# Side-chain chemistry at a minibinder interface with a thioredoxin domain

The site considered here, on a thioredoxin domain-containing protein, poses a mixed chemical problem. A tryptophan-bearing loop runs into a helix, placing aromatic and aliphatic side chains beside a threonine hydroxyl and polar backbone groups. A binder has to compete with water for this uneven surface.

Target sequence: MKVLKFGAVWCTGCIVMKPIWAEIEEEIPELKAEYFDYDENPEEIKKWDIGDEIPVFIFLDKEGKEFNRVVGQRSKEELVKFVKENLQK

Starting minibinder, 89 residues: SARMRRRRRKEELVRRFRRVAEGLDGDLRRRYEERIRELEAVGEDSEPAETFLRHLEDALNQLPDPELLERVFAAALAHHRRRVAEANQ

In silico complex, binder last:
């Protein structure tokens, strides 16, 4: 399982979510994660069909296929539960 | 009207940022004063202005650290200028 994180420096929700993801990734080191700045990565934005609303978190299985996505801020507890339940994907 | 609502929202945000700046001094205060002048100059006529004002309001509501708040304020202004420039092309 891998998470793609899309954010921007002008996006308050993205700023708030950064330390939350840092805590999750420290607690679940098996989780692979990658960050893309919205303004610096137009090819990735197009590839993953990221709209105007950020942050966006895209969850990929072992084959690199999207099986879920989240738009907007979420609690650490909700994300940890989701990641632990889907870590095998 | 939408323009009138955006103008009132902008004026309220200006007042809020001024209150933050009043508690500061030195270089950080000078940066706030510059950002506030830039905010005052933002036009209310375009659809990008709605999103921009929401980002600023979110920042004021969620970021208590005035140094971090200033960085997001500056970034939001820069992003808005790019959005306006793109819309005029």
């Amino acid at each position: 399982m891998k998470v793609l994180k899309f954010g921007a420096v002008w996006c308050t929700g993205c700023i708030v979510m950064k330390p939350i993801w840092a805590e999750i990734e420290e607690e679940i080191p098996e989780l692979k994660a990658e960050y893309f700045d919205y303004d610096e990565n137009p090819e990735e934005i197009k590839k993953w069909d990221i709209g105007d609303e950020i942050p966006v978190f895209i969850f990929l299985d072992k084959e690199g296929k999207e099986f879920n996505r989240v738009v907007g801020q979420r609690s650490k507890e909700e994300l940890v539960k989701f990641v632990k339940e889907n870590l095998q994907k | 009207s939408a323009r009138m609502r955006r103008r009132r929202r902008k004026e309220e945000l200006v007042r809020r940022f001024r209150r933050v700046a009043e508690g500061l001094d030195g270089d950080l205060r000078r940066r706030y004063e510059e950002r506030i002048r830039e905010l005052e100059a933002v036009g209310e006529d375009s659809e990008p202005a709605e999103t921009f004002l929401r980002h600023l309001e979110d920042a004021l509501n969620q970021l208590p650290d005035p140094e971090l708040l200033e960085r997001v304020f500056a970034a939001a202004l820069a992003h808005h200028r790019r959005r306006v420039a793109e819309a005029n092309q």

All complexes described are models, and the binding outcomes are predictions drawn from them rather than measurements. Each candidate is made from, and compared with, the current lead, meaning the best design so far. Edits always refer to the binder.

## Helix 3 and the following loop, opposite target Thr12

The first candidate carries L63F, at a loop leucine that rests against target Thr12. With this edit, affinity for the target will probably fall sharply. The model yields no reliable bound arrangement, so there are no new contacts to inspect. A rigid aromatic ring may fit poorly where leucine sits. The starting design remains the current lead.

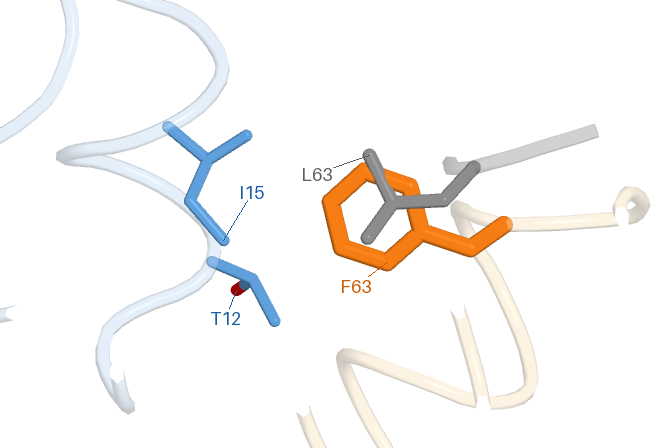
Edit L63F near target Thr12 and Ile15, with the old side chain in gray, the new one in orange and target residues in blue, as in all close-ups. Throughout, dashed lines are the polar contacts of just the one model drawn; only those that persist from model to model count as bonds in the text.

H55N replaces a helix 3 histidine that lies against target Trp10. In this mutant, predicted target binding is greatly enhanced. Asn55 hydrogen-bonds to the backbone of target Trp10 and Thr12, with further hydrogen bonding to Thr12. Nearby, binder Ala59 trades its backbone hydrogen bond to Thr12 for packing, and binder Gln62 loses its contact with that residue. The compact amide, both a donor and an acceptor, probably matches the polar groups where the target loop enters the helix. H55N is carried forward.

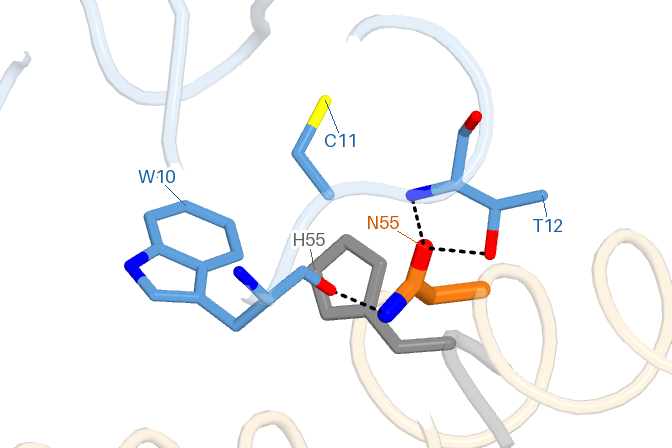
Edit H55N beside target Trp10, Cys11 and Thr12.

The next candidate combines R9L and D58S. Binder Arg9, in helix 1, has no persistent target contact, while Asp58, in helix 3, leans on target Thr12. The pair is predicted to improve binding. Leu9 stays out of the interface and Ser58 keeps the Thr12 contact, so the contacts do not explain the gain. A neutral serine may be cheaper to shield from water than a carboxylate, or leucine may benefit helix 1, but neither edit can be credited alone. Both join the current lead.

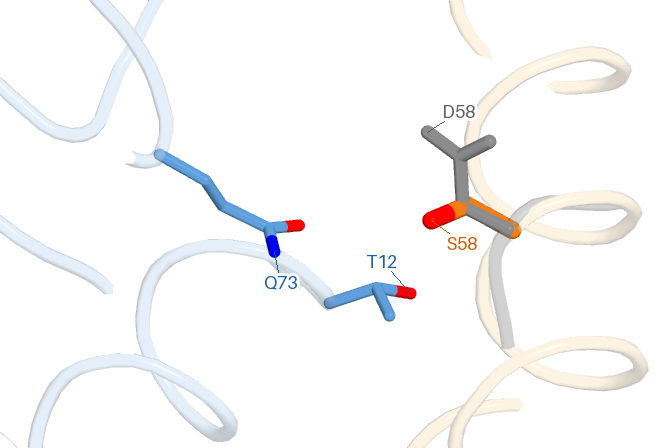
Edit D58S with target Thr12 and Gln73.

## The periphery of the interface

G43P alters a binder loop glycine that makes no lasting contact with the target. As far as predicted binding goes, the edit is about neutral. Proline does not engage the target either, and any stiffening of this loop appears to matter little. The edit is not kept.

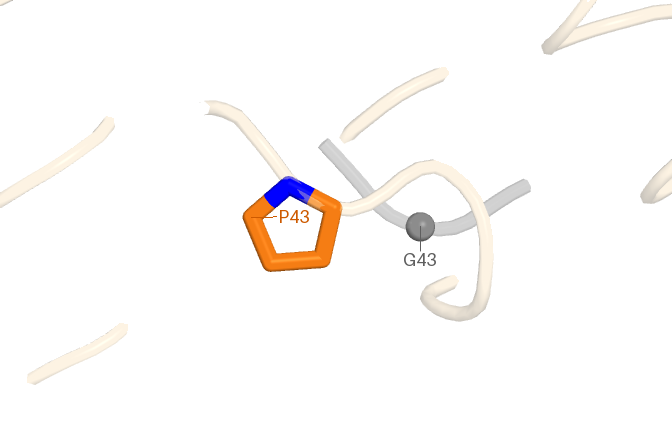
Edit G43P, with no target residue near enough to be drawn.

R82A removes a helix 4 arginine that forms a salt bridge with target Asp39. The edited binder is expected to bind the target much as before. Ala82 has no regular partner on the target, which suggests that the ion pair contributes little, as is common where water competes for the charges. The current lead retains Arg82.

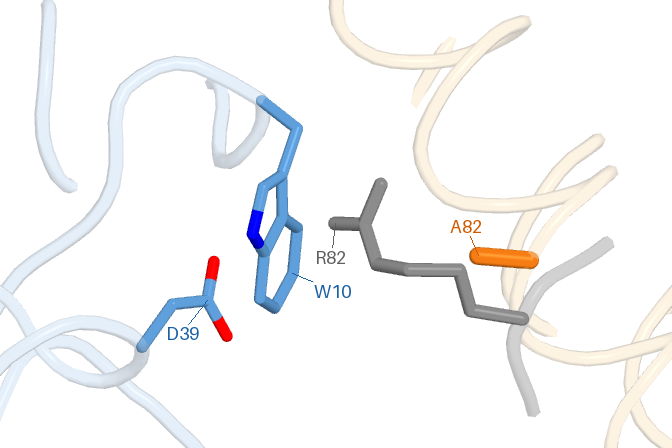
Edit R82A with target Trp10 and Asp39.

## Helix 4 and the surface around target Trp10

A75F and A76L enlarge adjacent alanines in helix 4. Ala75 sits against target Val9 and Trp10, and Ala76 only grazes Trp10. When both are changed, affinity will probably decrease greatly. No dependable complex emerges. Crowding against the target loop is a plausible cause, although the two contributions cannot be separated. Neither edit is kept.

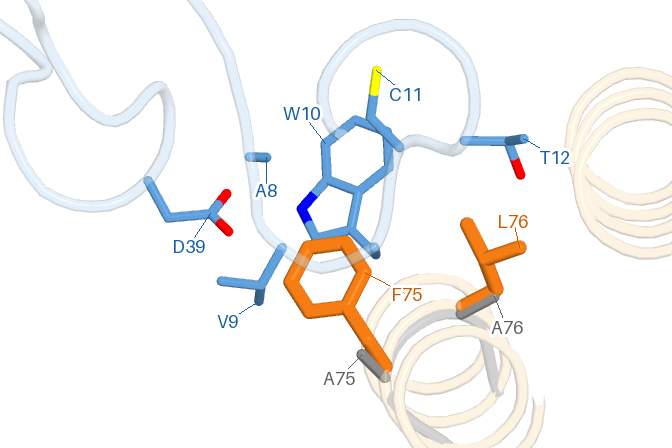
Edits A75F and A76L, laid onto the earlier design's pose, near target Val9, Trp10, Thr12 and Asp39.

A75L changes the same alanine facing target Val9 and Trp10, here together with R83K, at a helix 4 arginine that pairs with target Asp52. For this mutant, computed target binding is diminished. Leu75 still meets Val9 and Trp10, but Lys83 hardly reaches Asp52, and binder Leu68 loses its contact with target Ile15. Leucine may push helix 4 away, the lost salt bridge may matter, or both. The current lead stands.

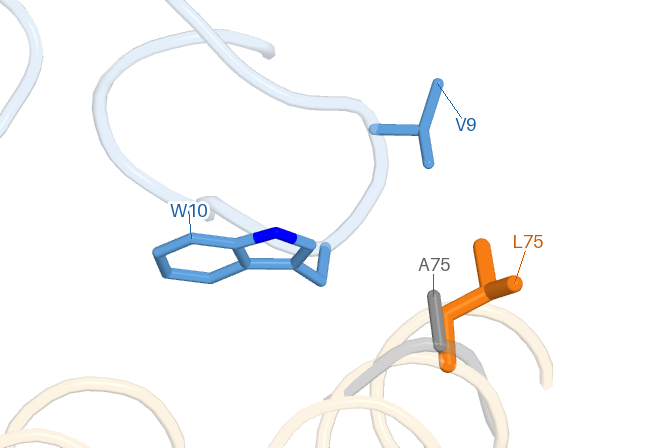
Edit A75L opposite target Val9 and Trp10.

H79F replaces a helix 4 histidine that both rests on target Trp10 and hydrogen-bonds to it. The edit is predicted to weaken binding severely, and the binder cannot be placed with confidence. Phenylalanine preserves a flat ring but is larger and has no ring nitrogens, so aromatic character alone seems insufficient here. His79 stays.

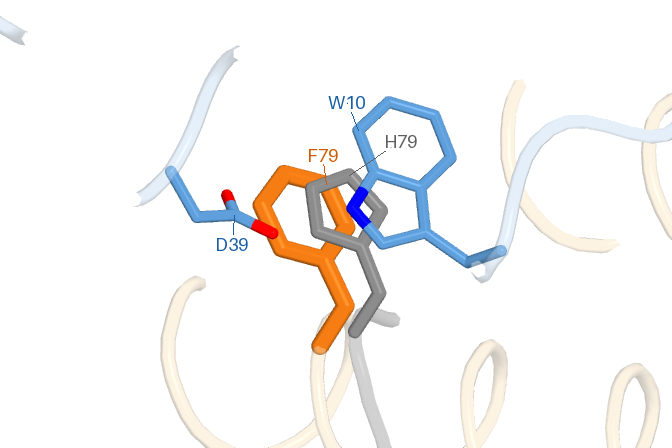
Edit H79F near target Trp10 and Asp39.

Another candidate pairs S58Y, at the serine touching target Thr12, with H79F, at the histidine beside target Trp10. In terms of modelled binding, the combination is strongly detrimental. It gives no trustworthy bound structure. Because H79F causes a large predicted loss by itself, little can be inferred about Tyr58 except that it provides no rescue. Both edits are discarded.

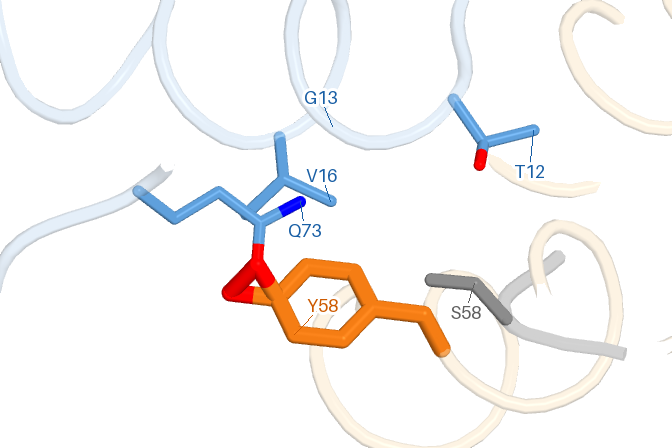
Edit S58Y with target Thr12, Gly13, Val16 and Gln73.

S58D and V72H are made together. Binder Ser58 contacts target Thr12, while Val72, in helix 4, only brushes target Val9, Trp10, Thr12 and Ile15. These edits are expected to make the design bind the target worse. Asp58 keeps the Thr12 contact. His72 hydrogen-bonds to the Val9 backbone and to Thr12 and presses against Trp10, Cys11 and Thr12, while binder Leu63 shifts from target Thr12 to Ile15. Added contacts thus need not improve a prediction. Burying a polar ring may cost more than its hydrogen bonds repay, or the restored charge at position 58 may be responsible. The current lead is unchanged.

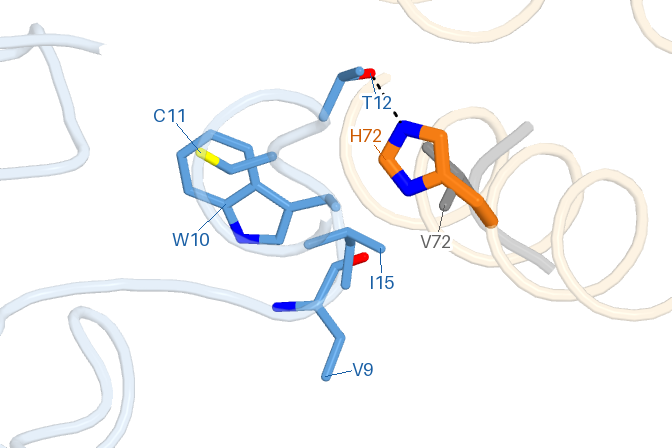
Edit V72H among target Val9, Trp10, Cys11, Thr12 and Ile15.

V72L alone lengthens the valine that skims this same patch. In the event of this edit, affinity for the target will probably increase. Leu72 settles against target Trp10 and Ile15. Its extra carbon likely closes a gap that valine leaves, covering nonpolar surface without burying a polar group. This candidate becomes the current lead.

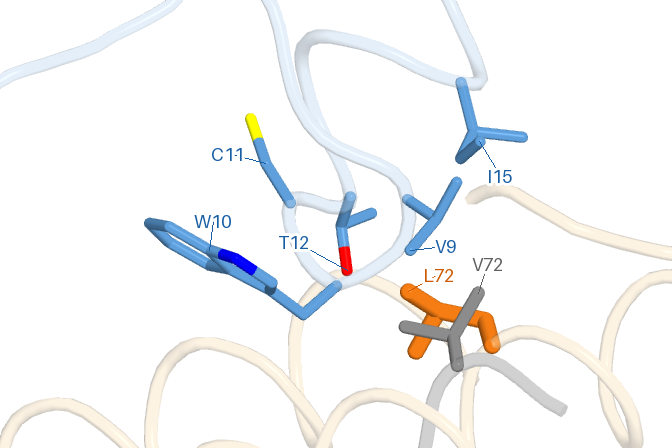
Edit V72L among target Val9, Trp10, Cys11, Thr12 and Ile15.

H79I changes binder His79, which in the current lead lies against target Trp10 without a steady hydrogen bond. The mutant shows greatly diminished target binding in the prediction, with no well-defined complex. A branched aliphatic side chain probably cannot reproduce the fit of the imidazole ring. Taken with H79F, this suggests that hydrophobicity is no substitute for the shape and polarity of histidine, which is retained.

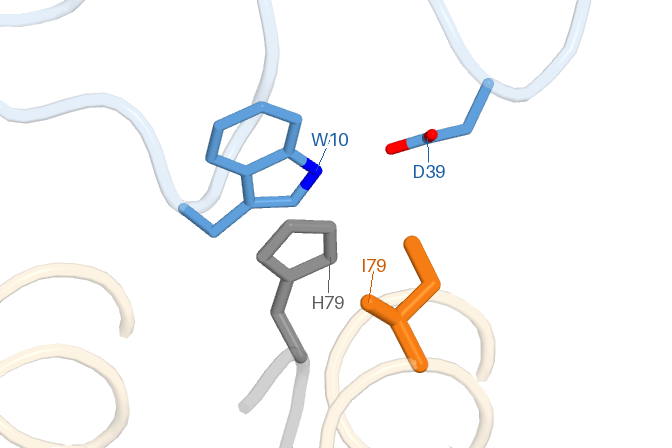
Edit H79I near target Trp10 and Asp39.

## Helix 3 and the target's loop-to-helix junction

N55D and A59G alter the asparagine that hydrogen-bonds to target Trp10 and Thr12 and the alanine that abuts Thr12. Together they weaken predicted binding by a large margin. Asp55 makes only glancing contact with Thr12, and Gly59 forms a backbone hydrogen bond to it. Binder Gln62 regains contact with Thr12, and binder Arg82 forms a salt bridge with target Asp39 that the current lead lacks, but these do not compensate. A carboxylate cannot donate hydrogen bonds as an amide does, and glycine removes a methyl group and can loosen a helix, so either edit may contribute. Neither is kept.

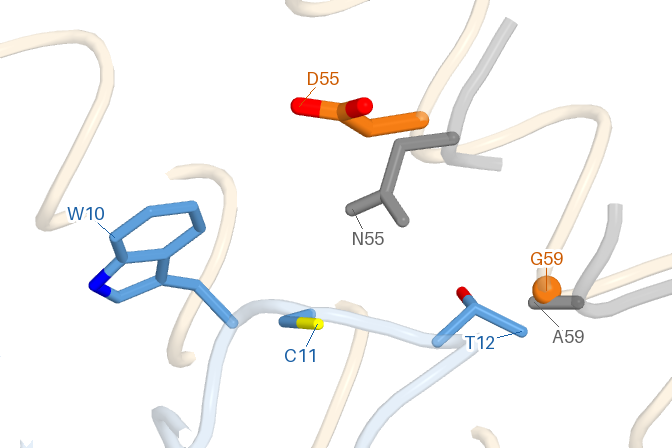
Edits N55D and A59G beside target Trp10, Cys11 and Thr12.

N55H returns the asparagine bonded to target Trp10 and Thr12 to the original histidine. As far as binding the target goes, this is predicted to be highly detrimental. His55 lies against Trp10 and keeps a backbone hydrogen bond to Thr12, but the rest of the network disappears. The reversal supports the inference that the amide's hydrogen bonds are worth more here than ring packing. Asn55 stays.

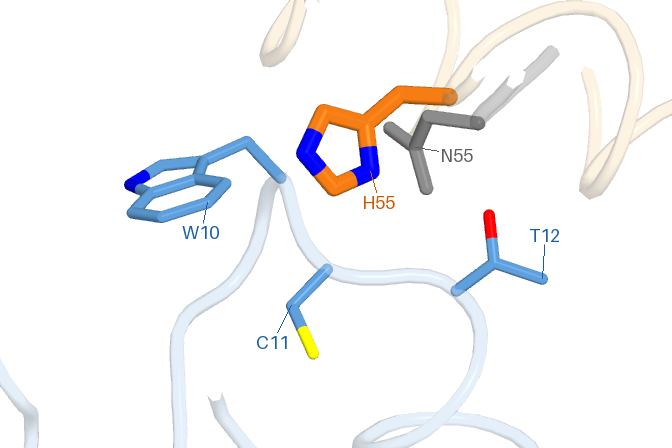
Edit N55H beside target Trp10, Cys11 and Thr12.

## The packing faces of helices 3 and 4

L72R puts arginine in place of the leucine that touches target Trp10 and Ile15. The edit makes the design bind the target far worse in the model, and no credible docking is found. A long, charged side chain is probably ill suited to this largely nonpolar patch. The current lead keeps Leu72.

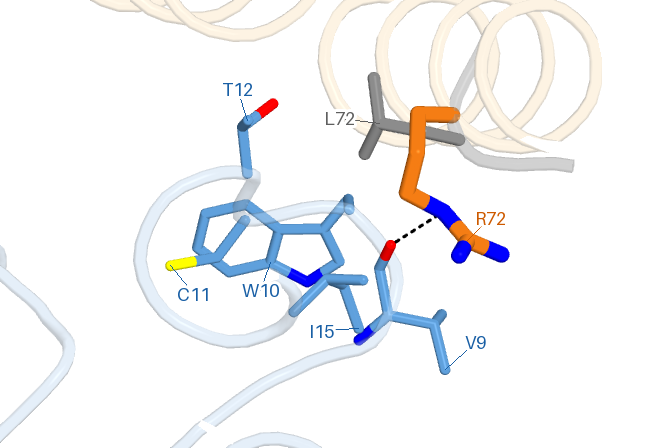
Edit L72R among target Val9, Trp10, Cys11, Thr12 and Ile15.

S58D and L72V restore two starting residues, replacing the serine against target Thr12 and the leucine against target Trp10 and Ile15. With both edits, affinity will probably decrease. Asp58 still meets Thr12, whereas Val72 scarcely reaches Trp10, Thr12 and Ile15. Looser packing at position 72 agrees with the V72L result and could account for the loss, leaving the role of Asp58 unresolved. The candidate is set aside.

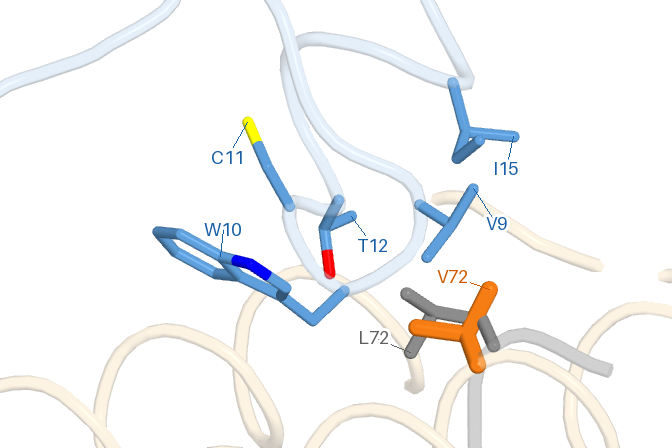
Edit L72V among target Val9, Trp10, Cys11, Thr12 and Ile15.

A59H introduces a ring at the helix 3 alanine that sits against target Thr12. In this mutant, predicted binding is much diminished. The model cannot settle on a bound position, plausibly because space that suits a methyl group cannot hold an imidazole. Ala59 is retained.

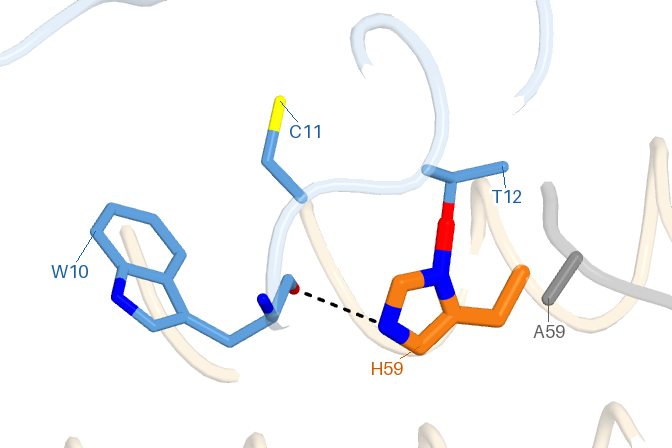
Edit A59H beside target Trp10, Cys11 and Thr12.

A75Y replaces the helix 4 alanine in contact with target Val9 and Trp10. The edit is computed to weaken binding greatly, and it leaves no reliable interface to examine. As a single edit, it isolates position 75 and supports the crowding explanation suggested by the phenylalanine and leucine candidates. It is not adopted.

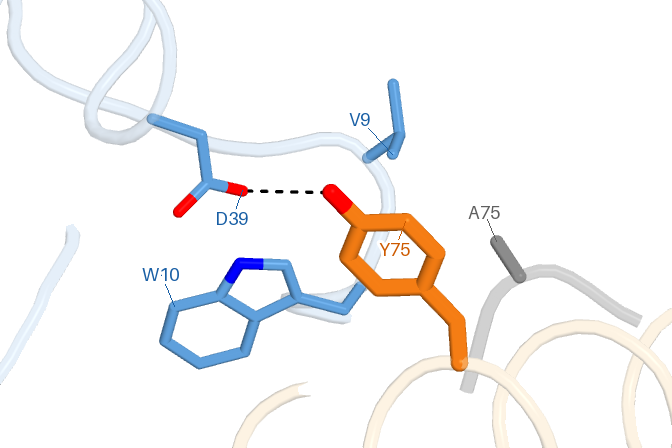
Edit A75Y near target Val9, Trp10 and Asp39.

## The interface as a whole

The best design overall carries R9L, H55N, D58S and V72L. It is predicted to bind far better than the starting design, and its interface is modelled with confidence.

Final sequence: SARMRRRRLKEELVRRFRRVAEGLDGDLRRRYEERIRELEAVGEDSEPAETFLRNLESALNQLPDPELLERLFAAALAHHRRRVAEANQ

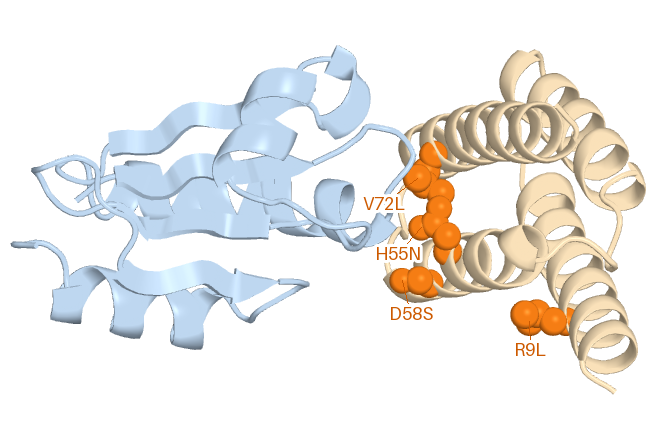
The whole final complex, with the target in pale blue, the binder in pale orange and side chains that differ from the start as orange spheres.

The predictions favor a binder that meets target Trp10 and Thr12 with hydrogen bonds from helix 3 and covers the adjoining nonpolar surface with helix 4. On helix 3, the clearest preference is for asparagine at position 55, whose amide can engage the target backbone. Small residues, Ser58 and Ala59, lie against target Thr12, although the predicted benefit of serine is not separated from that of R9L. Binder Gln62 contacts target Val16 and hydrogen-bonds to target Gln73, but its importance is untested.

On helix 4, the predictions favor leucine at position 72 to reach target Trp10 and Ile15, alanine at 75 to sit close to Val9 and Trp10, and histidine at 79 against Trp10. Binder Leu68, also untested, adds contact with Ile15, while the salt bridge to target Asp39 appears dispensable. The models disfavor bulky rings at binder positions 59, 63 and 75, arginine at 72, and phenylalanine or isoleucine at 79. Added size appears useful where a nonpolar gap remains to be filled, and is best avoided where an alanine already meets the target.